A phenylalanine sits at the heart of this site on Gar1, a protein of the H/ACA RNA-protein complex. It ends a strand that also carries a lysine and an isoleucine, just where the chain turns into a loop of glycine, proline and valine. The binder is a nanobody. All structures and binding effects described here are inferred by computation, not observed in experiments.

Target sequence: MEETCKVIGGKGRELVIKPQKCLRMNIGVFNRNNSNIGKITKIFGPVKDPYALVTIKENVSGVEEVILRC

Starting nanobody: QVQLQESGGGLVQAGGSLRLSCAASERLSSIEAIGWFRQGPGKEREFAAAIDFKVSIIYYADSVKGRFTISRDNDKNTVYLQMNSLKPDDTAVYYCAATKNAEVVLPDDESTYDYWGQGTQVTVSS

Modelled complex:
């Protein structure tokens, strides 16, 4: 299963996304070139509307979307 | 072990204000989130407000949004809950709670928090 998420925010090697389907710890995160760039390392926010934090392997600028594979 | 101590509770008339303090036994930089919960007479304990320091987000329950404000003083290892426009329904024991370095932090869920204070009574008279 693939899910595309917009990057809502971030700093350093951490991006904030809001998955609807692949909201689980350690889900692999990919760029549009099908390269693994990191994984979900935290789930946070309100119980009914949570977000995920992605830790990326390298500090890259301009990441606007990511692909989750769960 | 994080120890938490609430203070600042008391009796206030409706429309008044109080500021609660939650003093932590260690630096706030070592704490991921601090939340405020309250339990009114004959009611279940409910979420009021929380701050997640890791993501720099403050959360408020709908019933207090616009009236309650979280702030902090890092030098005193203390989080504050400023409560304005108080109503009789705000009468409760207020607890602060904390969690450290968790992978799942849902600030409005009591199960998020590992450390709890003893509570401070707030009574709002009509």
């Amino acid at each position: 299963m693939e899910e595309t998420c917009k990057v809502i925010g971030g700093k350093g090697r951490e991006l904030v996304i809001k998955p609807q389907k692949c909201l689980r710890m350690n889900i692999g995160v990919f760029n549009r070139n099908n390269s693994n760039i990191g994984k979900i390392t935290k789930i946070f926010g309100p119980v009914k509307d949570p977000y995920a934090l992605v830790t990326i392997k390298e500090n890259v600028s301009g990441v606007e979307e990511v692909i989750l594979r769960c | 072990q994080v120890q938490l101590q609430e203070s600042g509770g008391g009796l206030v008339q409706a429309g008044g204000s109080l500021r609660l303090s939650c003093a932590a036994s260690e630096r706030l930089s070592s704490i991921e989130a601090i939340g405020w919960f309250r339990q009114g007479p004959g009611k279940e304990r409910e979420f009021a407000a929380a701050i997640d320091f890791k993501v720099s987000i403050i959360y408020y329950a709908d019933s207090v949004k616009g009236r309650f404000t979280i702030s902090r003083d890092n030098d005193k290892n203390t989080v504050y809950l400023q409560m304005n426009s108080l109503k009789p329904d705000d009468t409760a024991v207020y607890y602060c709670a904390a969690t450290k370095n968790a992978e799942v932090v849902l600030p409005d869920d009591e199960s998020t928090y590992d450390y709890w204070g003893q509570g401070t009574q707030v009574t709002v008279s009509s």

Numbering runs sequentially along each chain, without an antibody scheme. In the starting model, the nanobody's CDR3 lies along that strand, with Glu103 and Val105 making backbone hydrogen bonds to the target, and continues over the loop. CDR2 touches target Phe44, Gly45 and Pro46. Salt bridges join binder Glu32 to target Lys42, and binder Lys54 to target Glu14. Each trial makes substitutions in the best nanobody so far, called the parent, and is compared with it.

## Trial 1: position 59

Changing tyrosine 59 to phenylalanine in CDR2 should make binding much weaker. Either ring rests on target Gly45 and Pro46, and only the hydroxyl is removed. Binder Ala102 loses its backbone hydrogen bond to target Lys42, but CDR2 gains contacts nearby, so the interface does not readily explain so large a loss. Tyr59 stays.

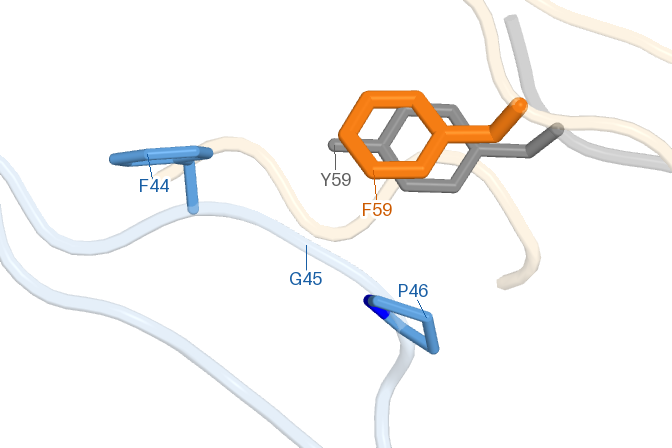
Tyrosine 59 to phenylalanine, with the old side chain gray, the new one orange, and target Phe44, Gly45 and Pro46 blue. Here and below, any dashes link polar atoms that lie close in one sampled model; the description keeps to bonds found in a majority of the models.

## Trial 2: position 105

With valine 105 to leucine in CDR3, the predicted interaction suffers badly. The valine's backbone pairs with those of target Ile43 and Gly45, whereas the variant cannot be placed reliably on the target. Valine branches at its beta carbon and favors an extended backbone, so leucine may support this pairing less well. The parent is kept.

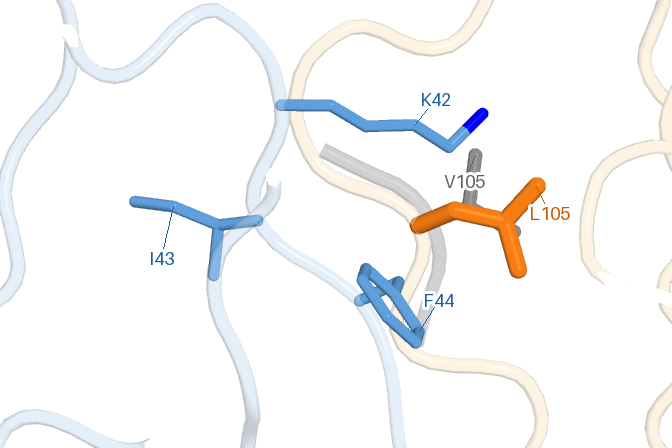
Valine 105 to leucine, beside target Lys42, Ile43 and Phe44.

## Trial 3: position 105

There is reason to expect that valine 105 to isoleucine makes binding weaker. The backbone bonds to target Ile43 and Gly45 survive, but neighboring binder Leu106 comes off target Phe44. Isoleucine is also beta-branched, which suggests that size matters here as well as branching. Valine is retained.

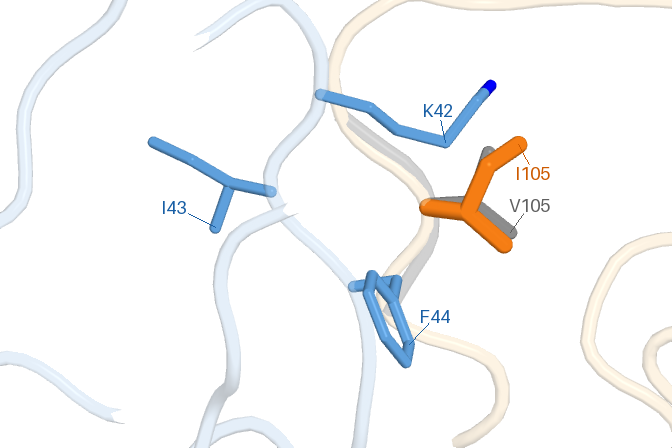
Valine 105 to isoleucine, beside target Lys42, Ile43 and Phe44.

## Trial 4: position 102

After alanine 102 to tryptophan in CDR3, predicted binding deteriorates. The backbone hydrogen bond to target Lys42 persists, and the large indole finds no partner of its own. CDR2 gains some contacts while binder Val104 leaves target Ile43, so the loop may be shifting to accommodate the bulk. Ala102 stays.

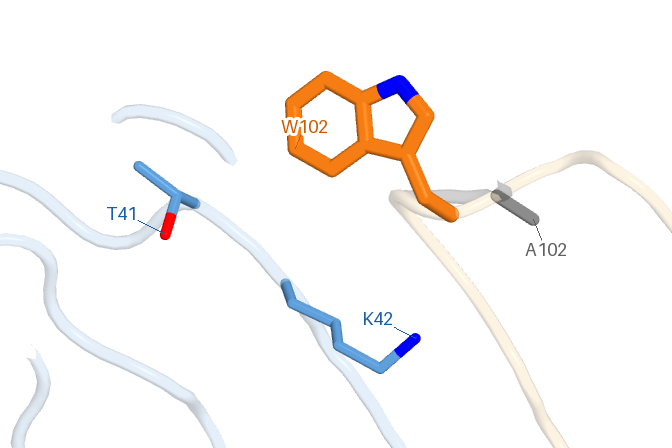
Alanine 102 to tryptophan, near target Thr41 and Lys42.

## Trial 5: position 108

Aspartate 108 to glutamine in CDR3 makes computed binding much weaker. The aspartate lies against target Pro46 and Val47 and hydrogen bonds to the Val47 backbone. Glutamine keeps the bond but gives up the packing, and binder Asp109 also loses touch with Val47. A short side chain probably holds the two loops closer together. The substitution is dropped.

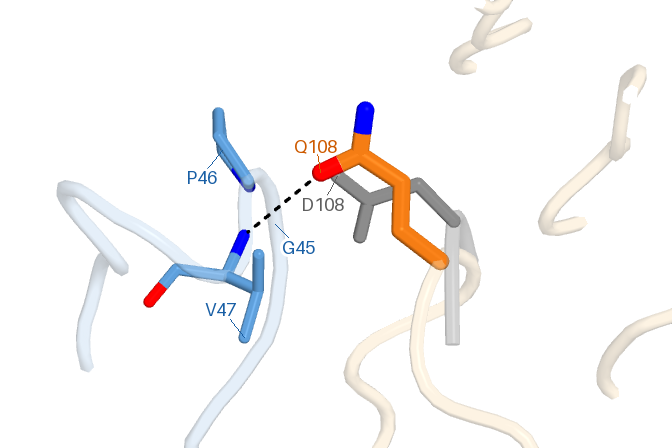
Aspartate 108 to glutamine, with target Gly45, Pro46 and Val47.

## Trial 6: positions 32 and 106

Introducing glutamate 32 to isoleucine in CDR1 and leucine 106 to serine in CDR3 should make binding far weaker. In the parent, the glutamate pairs with target Lys42 and the leucine covers target Phe44 and Val47. The variant yields no trustworthy model of the complex. Losing the charge, the hydrophobic cover or both could be responsible, and neither substitution is kept.

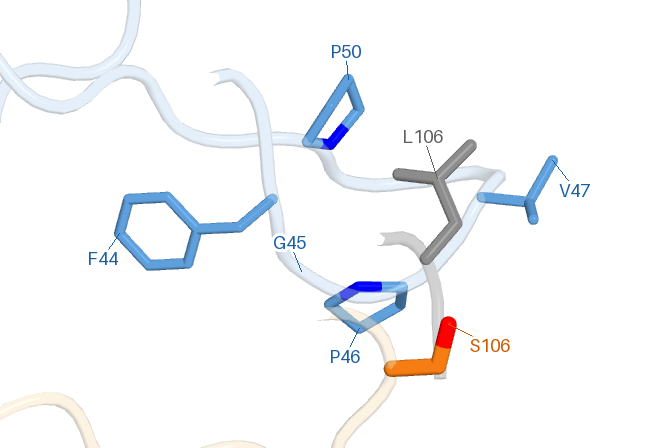
Leucine 106 to serine, with target Phe44, Pro46, Val47 and Pro50.

## Trial 7: position 57

The modelled interaction between the target and the isoleucine 57 to leucine variant is essentially unaffected. This CDR2 residue only grazes target Phe44 as isoleucine and settles against it as leucine. The closer contact between similar hydrophobic groups apparently adds little, and the parent stands.

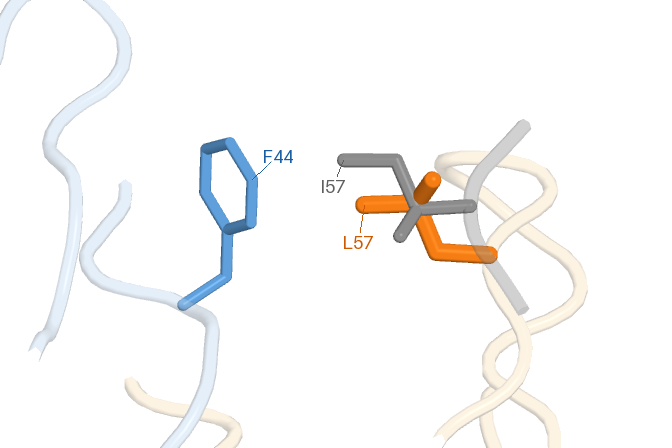
Isoleucine 57 to leucine, next to target Phe44.

## Trial 8: positions 57 and 106

Isoleucine 57 to phenylalanine, together with leucine 106 to tryptophan, can be expected to make binding stronger. Where the isoleucine merely brushes target Phe44, the phenyl ring meets both Phe44 and Tyr51. The tryptophan keeps the leucine's contacts with target Phe44 and Val47 and spreads onto Ile43, Pro46 and Pro50.

Elsewhere, binder Asp52 gains a salt bridge to target Lys42 and binder Val55 reaches target Leu53, while CDR3 gives up some contacts at positions 102, 104 and 108. Broad rings plausibly suit this hydrophobic surface, though the trial cannot divide the credit between them. Both pass into the new parent.

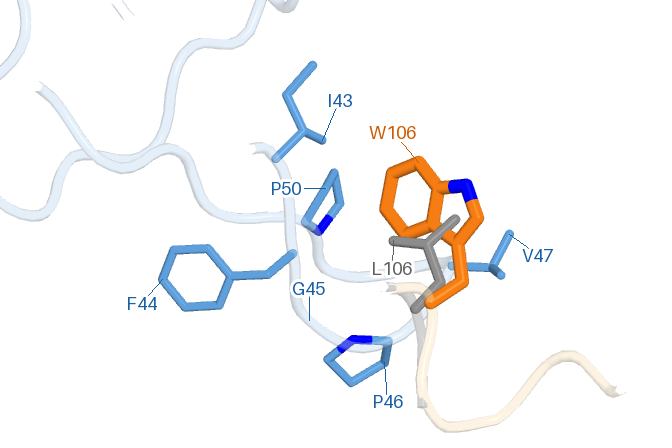
Leucine 106 to tryptophan, among target Ile43, Phe44, Pro46, Val47 and Pro50.

## Trial 9: position 54

After lysine 54 to arginine in CDR2, predicted binding improves. Both residues form a salt bridge with target Glu14, but the arginine also leans on target Lys42 and Leu53. Its longer reach and flat guanidinium group may let it cover more surface while keeping the charge pair. Arg54 is carried forward.

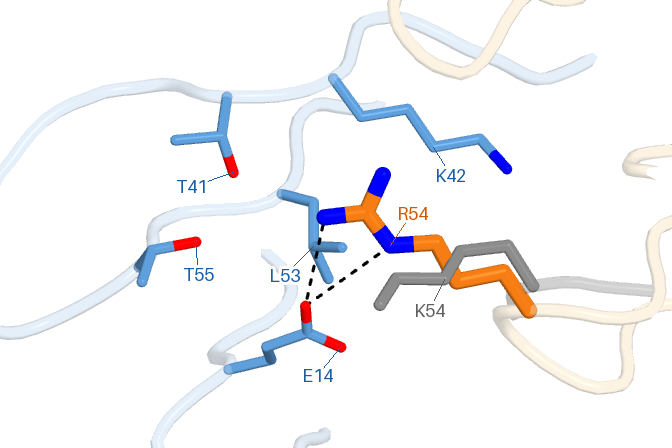
Lysine 54 to arginine, with target Glu14, Lys42 and Leu53.

## Trial 10: position 106

Tryptophan 106 to tyrosine makes little difference to computed binding. The smaller ring retains target Ile43, Val47 and Pro50 but lets go of Phe44, Gly45 and Pro46, and CDR2 loses some packing too. The retained contacts may be the ones that count most for an aromatic residue here. The parent keeps Trp106.

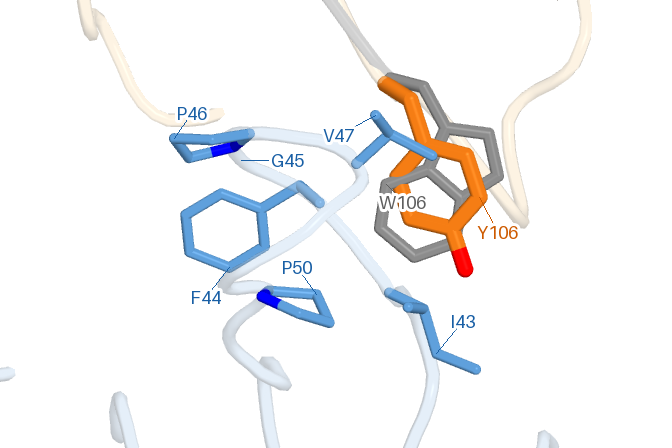
Tryptophan 106 to tyrosine, among target Ile43, Phe44, Val47 and Pro50.

## Trial 11: position 103

Changing glutamate 103 to glycine in CDR3 should weaken binding greatly. The backbone bond to target Ile43 remains, but no side chain is left to lie against target Met25, and binder Phe57 parts from target Tyr51. Glycine's flexibility may also make this stretch harder to hold extended. Glu103 stays.

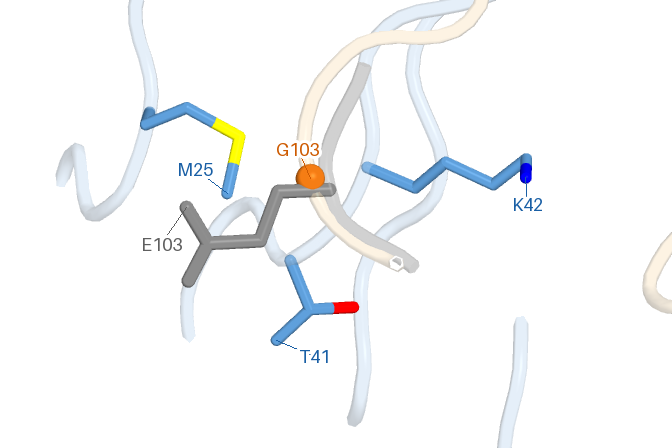
Glutamate 103 to glycine, near target Met25, Thr41 and Lys42.

## Trial 12: position 54

With arginine 54 to proline, the predicted interaction suffers severely. The salt bridge to target Glu14 and the packing against Leu53 disappear, leaving only a glancing contact with target Lys42. Proline has neither the charge nor the reach of arginine, and its ring may distort CDR2 as well. The parent is unchanged.

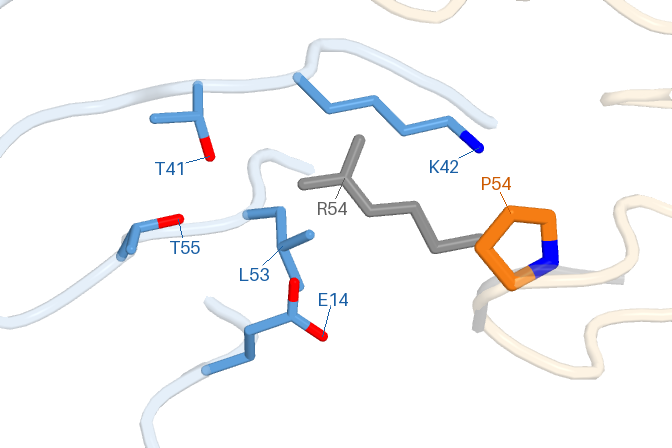
Arginine 54 to proline, with target Glu14, Lys42 and Leu53.

## Trial 13: position 104

There is reason to expect that valine 104 to isoleucine makes binding neither stronger nor weaker. Both side chains just skim target Ile43, so the extra carbon seems to have little to gain or disturb at this point in CDR3. Val104 remains.

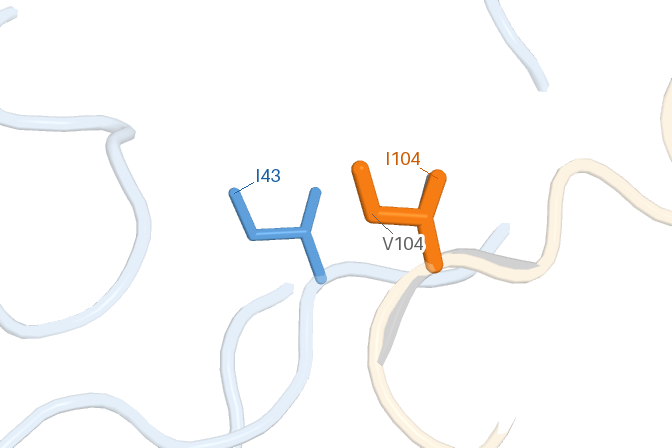
Valine 104 to isoleucine, next to target Ile43.

## Trial 14: position 57

After phenylalanine 57 to tyrosine, modelled binding deteriorates sharply. Both rings contact target Phe44 and Tyr51, so the contacts alone give no explanation. One possibility is that the added hydroxyl sheds water in a hydrophobic spot without finding a hydrogen-bond partner. Phe57 is retained.

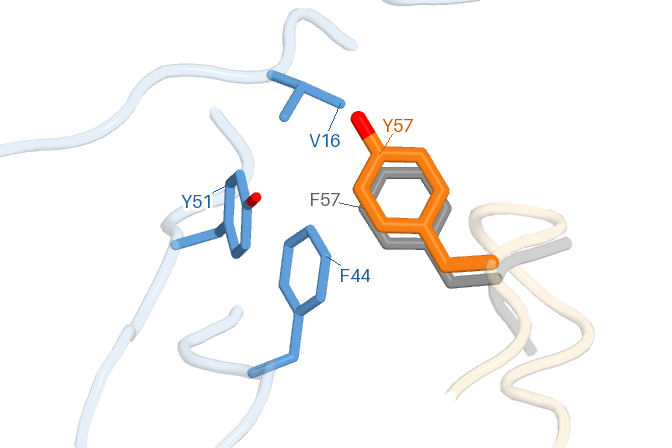
Phenylalanine 57 to tyrosine, with target Val16, Phe44 and Tyr51.

## Trial 15: positions 52 and 103

Aspartate 52 to glutamate in CDR2, combined with glutamate 103 to aspartate, makes predicted binding much weaker. Binder Glu52 keeps the salt bridge to target Lys42 and adds contact with Phe44, while binder Asp103 still meets target Met25 and Ile43. The losses fall on neighbors: binder Arg54 comes away from target Lys42 and Leu53, and binder Val105 from Lys42. Since the charges are conserved, side-chain length probably matters at one or both positions. Neither substitution is kept.

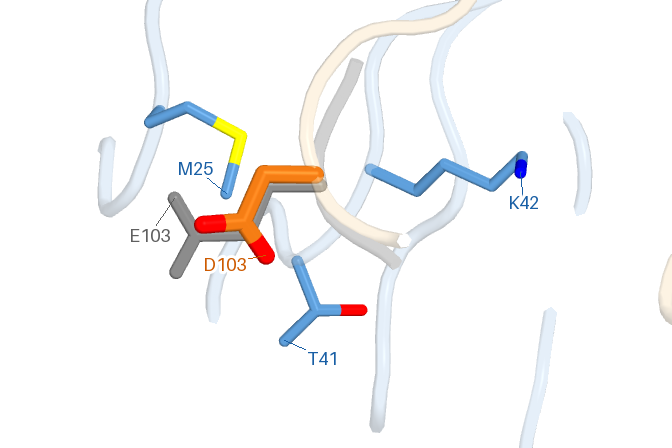
Glutamate 103 to aspartate, near target Met25, Thr41 and Lys42.

## Trial 16: positions 57 and 108

Introducing phenylalanine 57 to leucine and aspartate 108 to glutamate should make binding weaker. The leucine holds target Phe44 but no longer reaches Tyr51. The glutamate preserves the hydrogen bond to the target's Val47 backbone, but its packing moves from Pro46 to Val47. That echoes the loss of Pro46 with glutamine, hinting that extra length is unwelcome at 108, although this trial isolates neither substitution. The parent stands.

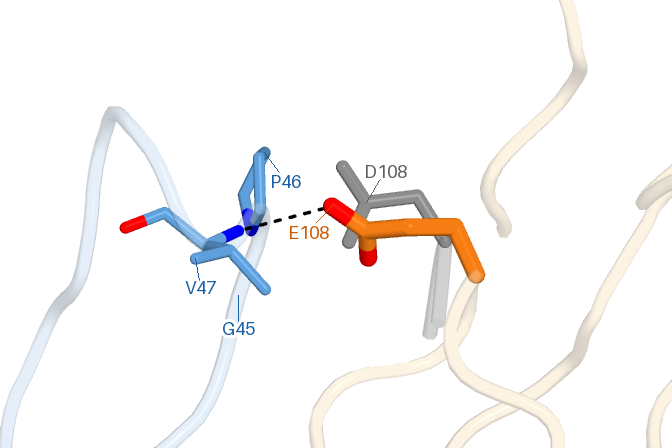
Aspartate 108 to glutamate, with target Gly45, Pro46 and Val47.

## Trial 17: position 107

With proline 107 to isoleucine in CDR3, the computed interaction benefits. Proline rests on target Gly45 but has no amide hydrogen to donate. Isoleucine has one, and it forms a backbone hydrogen bond with Gly45 while touching both Gly45 and Pro46. Extending the backbone pairing is a likely source of the gain.

The surroundings adjust too. Binder Phe57 reaches target Gly45 and Pro46, while binder Arg54, Tyr59 and Trp106 lose contact with target Leu53, Gly45 and Phe44, respectively. Ile107 joins the parent.

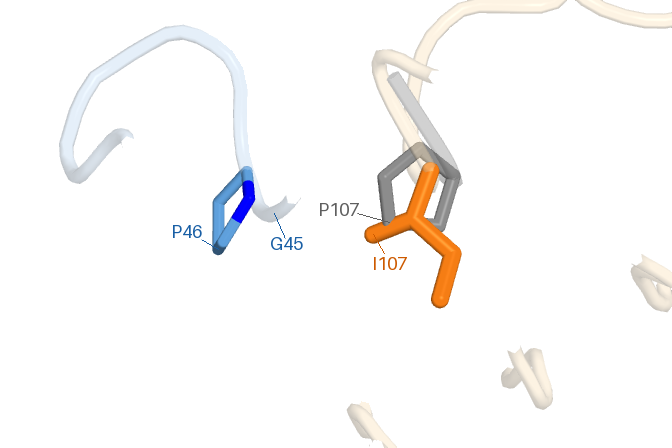
Proline 107 to isoleucine, beside target Gly45 and Pro46.

## Trial 18: position 57

Phenylalanine 57 to leucine, now on its own, can be expected to leave binding about the same. Leucine keeps target Phe44 and gives up Gly45, Pro46 and Tyr51, so hydrophobic contact with Phe44 may be enough. This points toward Trp106 as the helpful substitution in trial 8 and Glu108 as the harmful one in trial 16, though the parents differ. Phe57 stays.

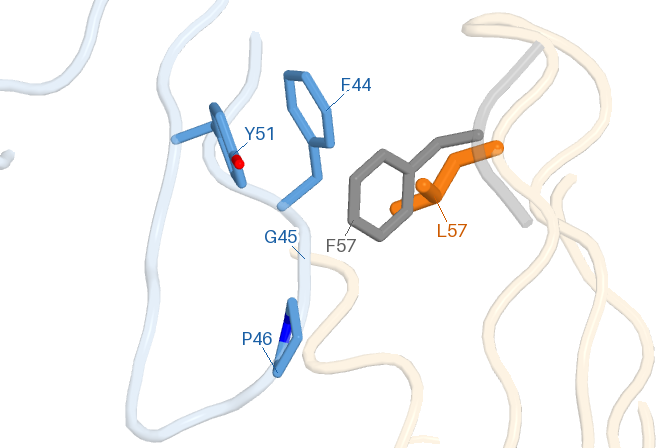
Phenylalanine 57 to leucine, with target Phe44, Gly45, Pro46 and Tyr51.

## Trial 19: positions 54 and 105

After arginine 54 to lysine and valine 105 to leucine, predicted binding deteriorates. The arginine's contacts with target Glu14 and Lys42 are gone, and the lysine finds no lasting partner. The leucine keeps the backbone bonds to target Ile43 and Gly45 but loses the valine's packing against Lys42, and binder Asp52 loses its salt bridge there. Earlier single substitutions favor both arginine and valine, so each change may contribute. Neither is adopted.

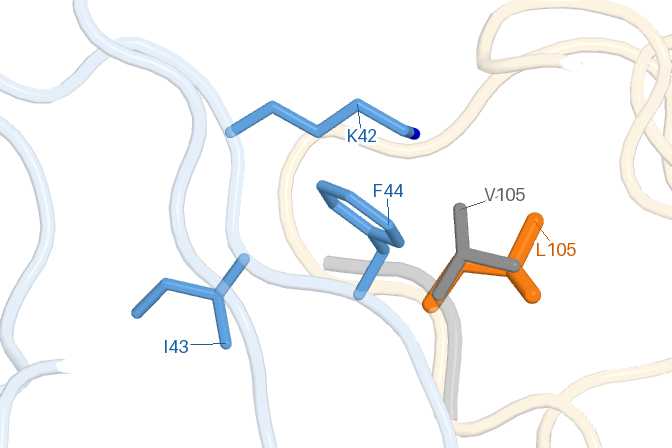
Valine 105 to leucine, shown with target Lys42, Ile43 and Phe44.

## The final design

The best design is the parent from trial 17, which is predicted to bind far better than the starting nanobody and has a confidently modelled interface. It carries lysine 54 to arginine, isoleucine 57 to phenylalanine, leucine 106 to tryptophan and proline 107 to isoleucine.

Final nanobody: QVQLQESGGGLVQAGGSLRLSCAASERLSSIEAIGWFRQGPGKEREFAAAIDFRVSFIYYADSVKGRFTISRDNDKNTVYLQMNSLKPDDTAVYYCAATKNAEVVWIDDESTYDYWGQGTQVTVSS

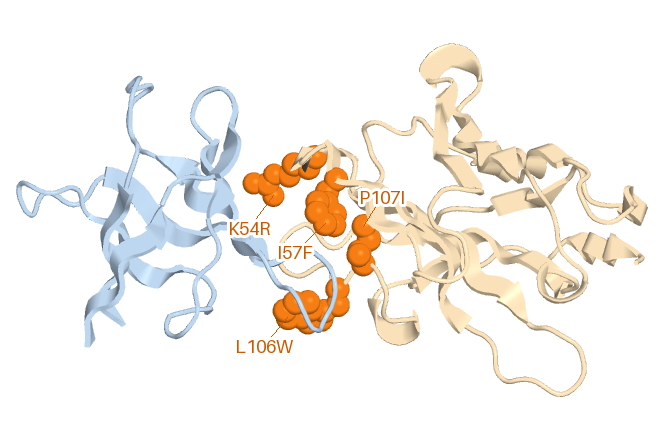
The final complex, with the target pale blue, the binder pale orange, and side chains that differ from the start as orange spheres.

## What this target wants

The predictions favor a CDR3 that pairs its backbone with target Ile43 and Gly45 through binder positions 103, 105 and 107. They prefer glutamate at 103, against target Met25, compact valine at 105, and isoleucine over proline at 107. At 106, tryptophan or tyrosine covers target Ile43, Val47 and Pro50, and at 108 a short aspartate fits against target Pro46 and the Val47 backbone.

Around that core, the favored design has arginine at 54 facing target Glu14, acidic residues at 32 and 52 facing target Lys42, and tyrosine at 59 on target Pro46. Position 57 suits a nonpolar side chain, phenylalanine or leucine, against target Phe44.

The models argue against tryptophan at binder position 102, glycine at 103, larger side chains at 105 or 108, proline at 54, exchanging the acids at 52 and 103, and removing the charge at 32 together with the hydrophobic group at 106. Even a single hydroxyl deserves care, since adding one at 57 or removing one at 59 carries a large predicted cost.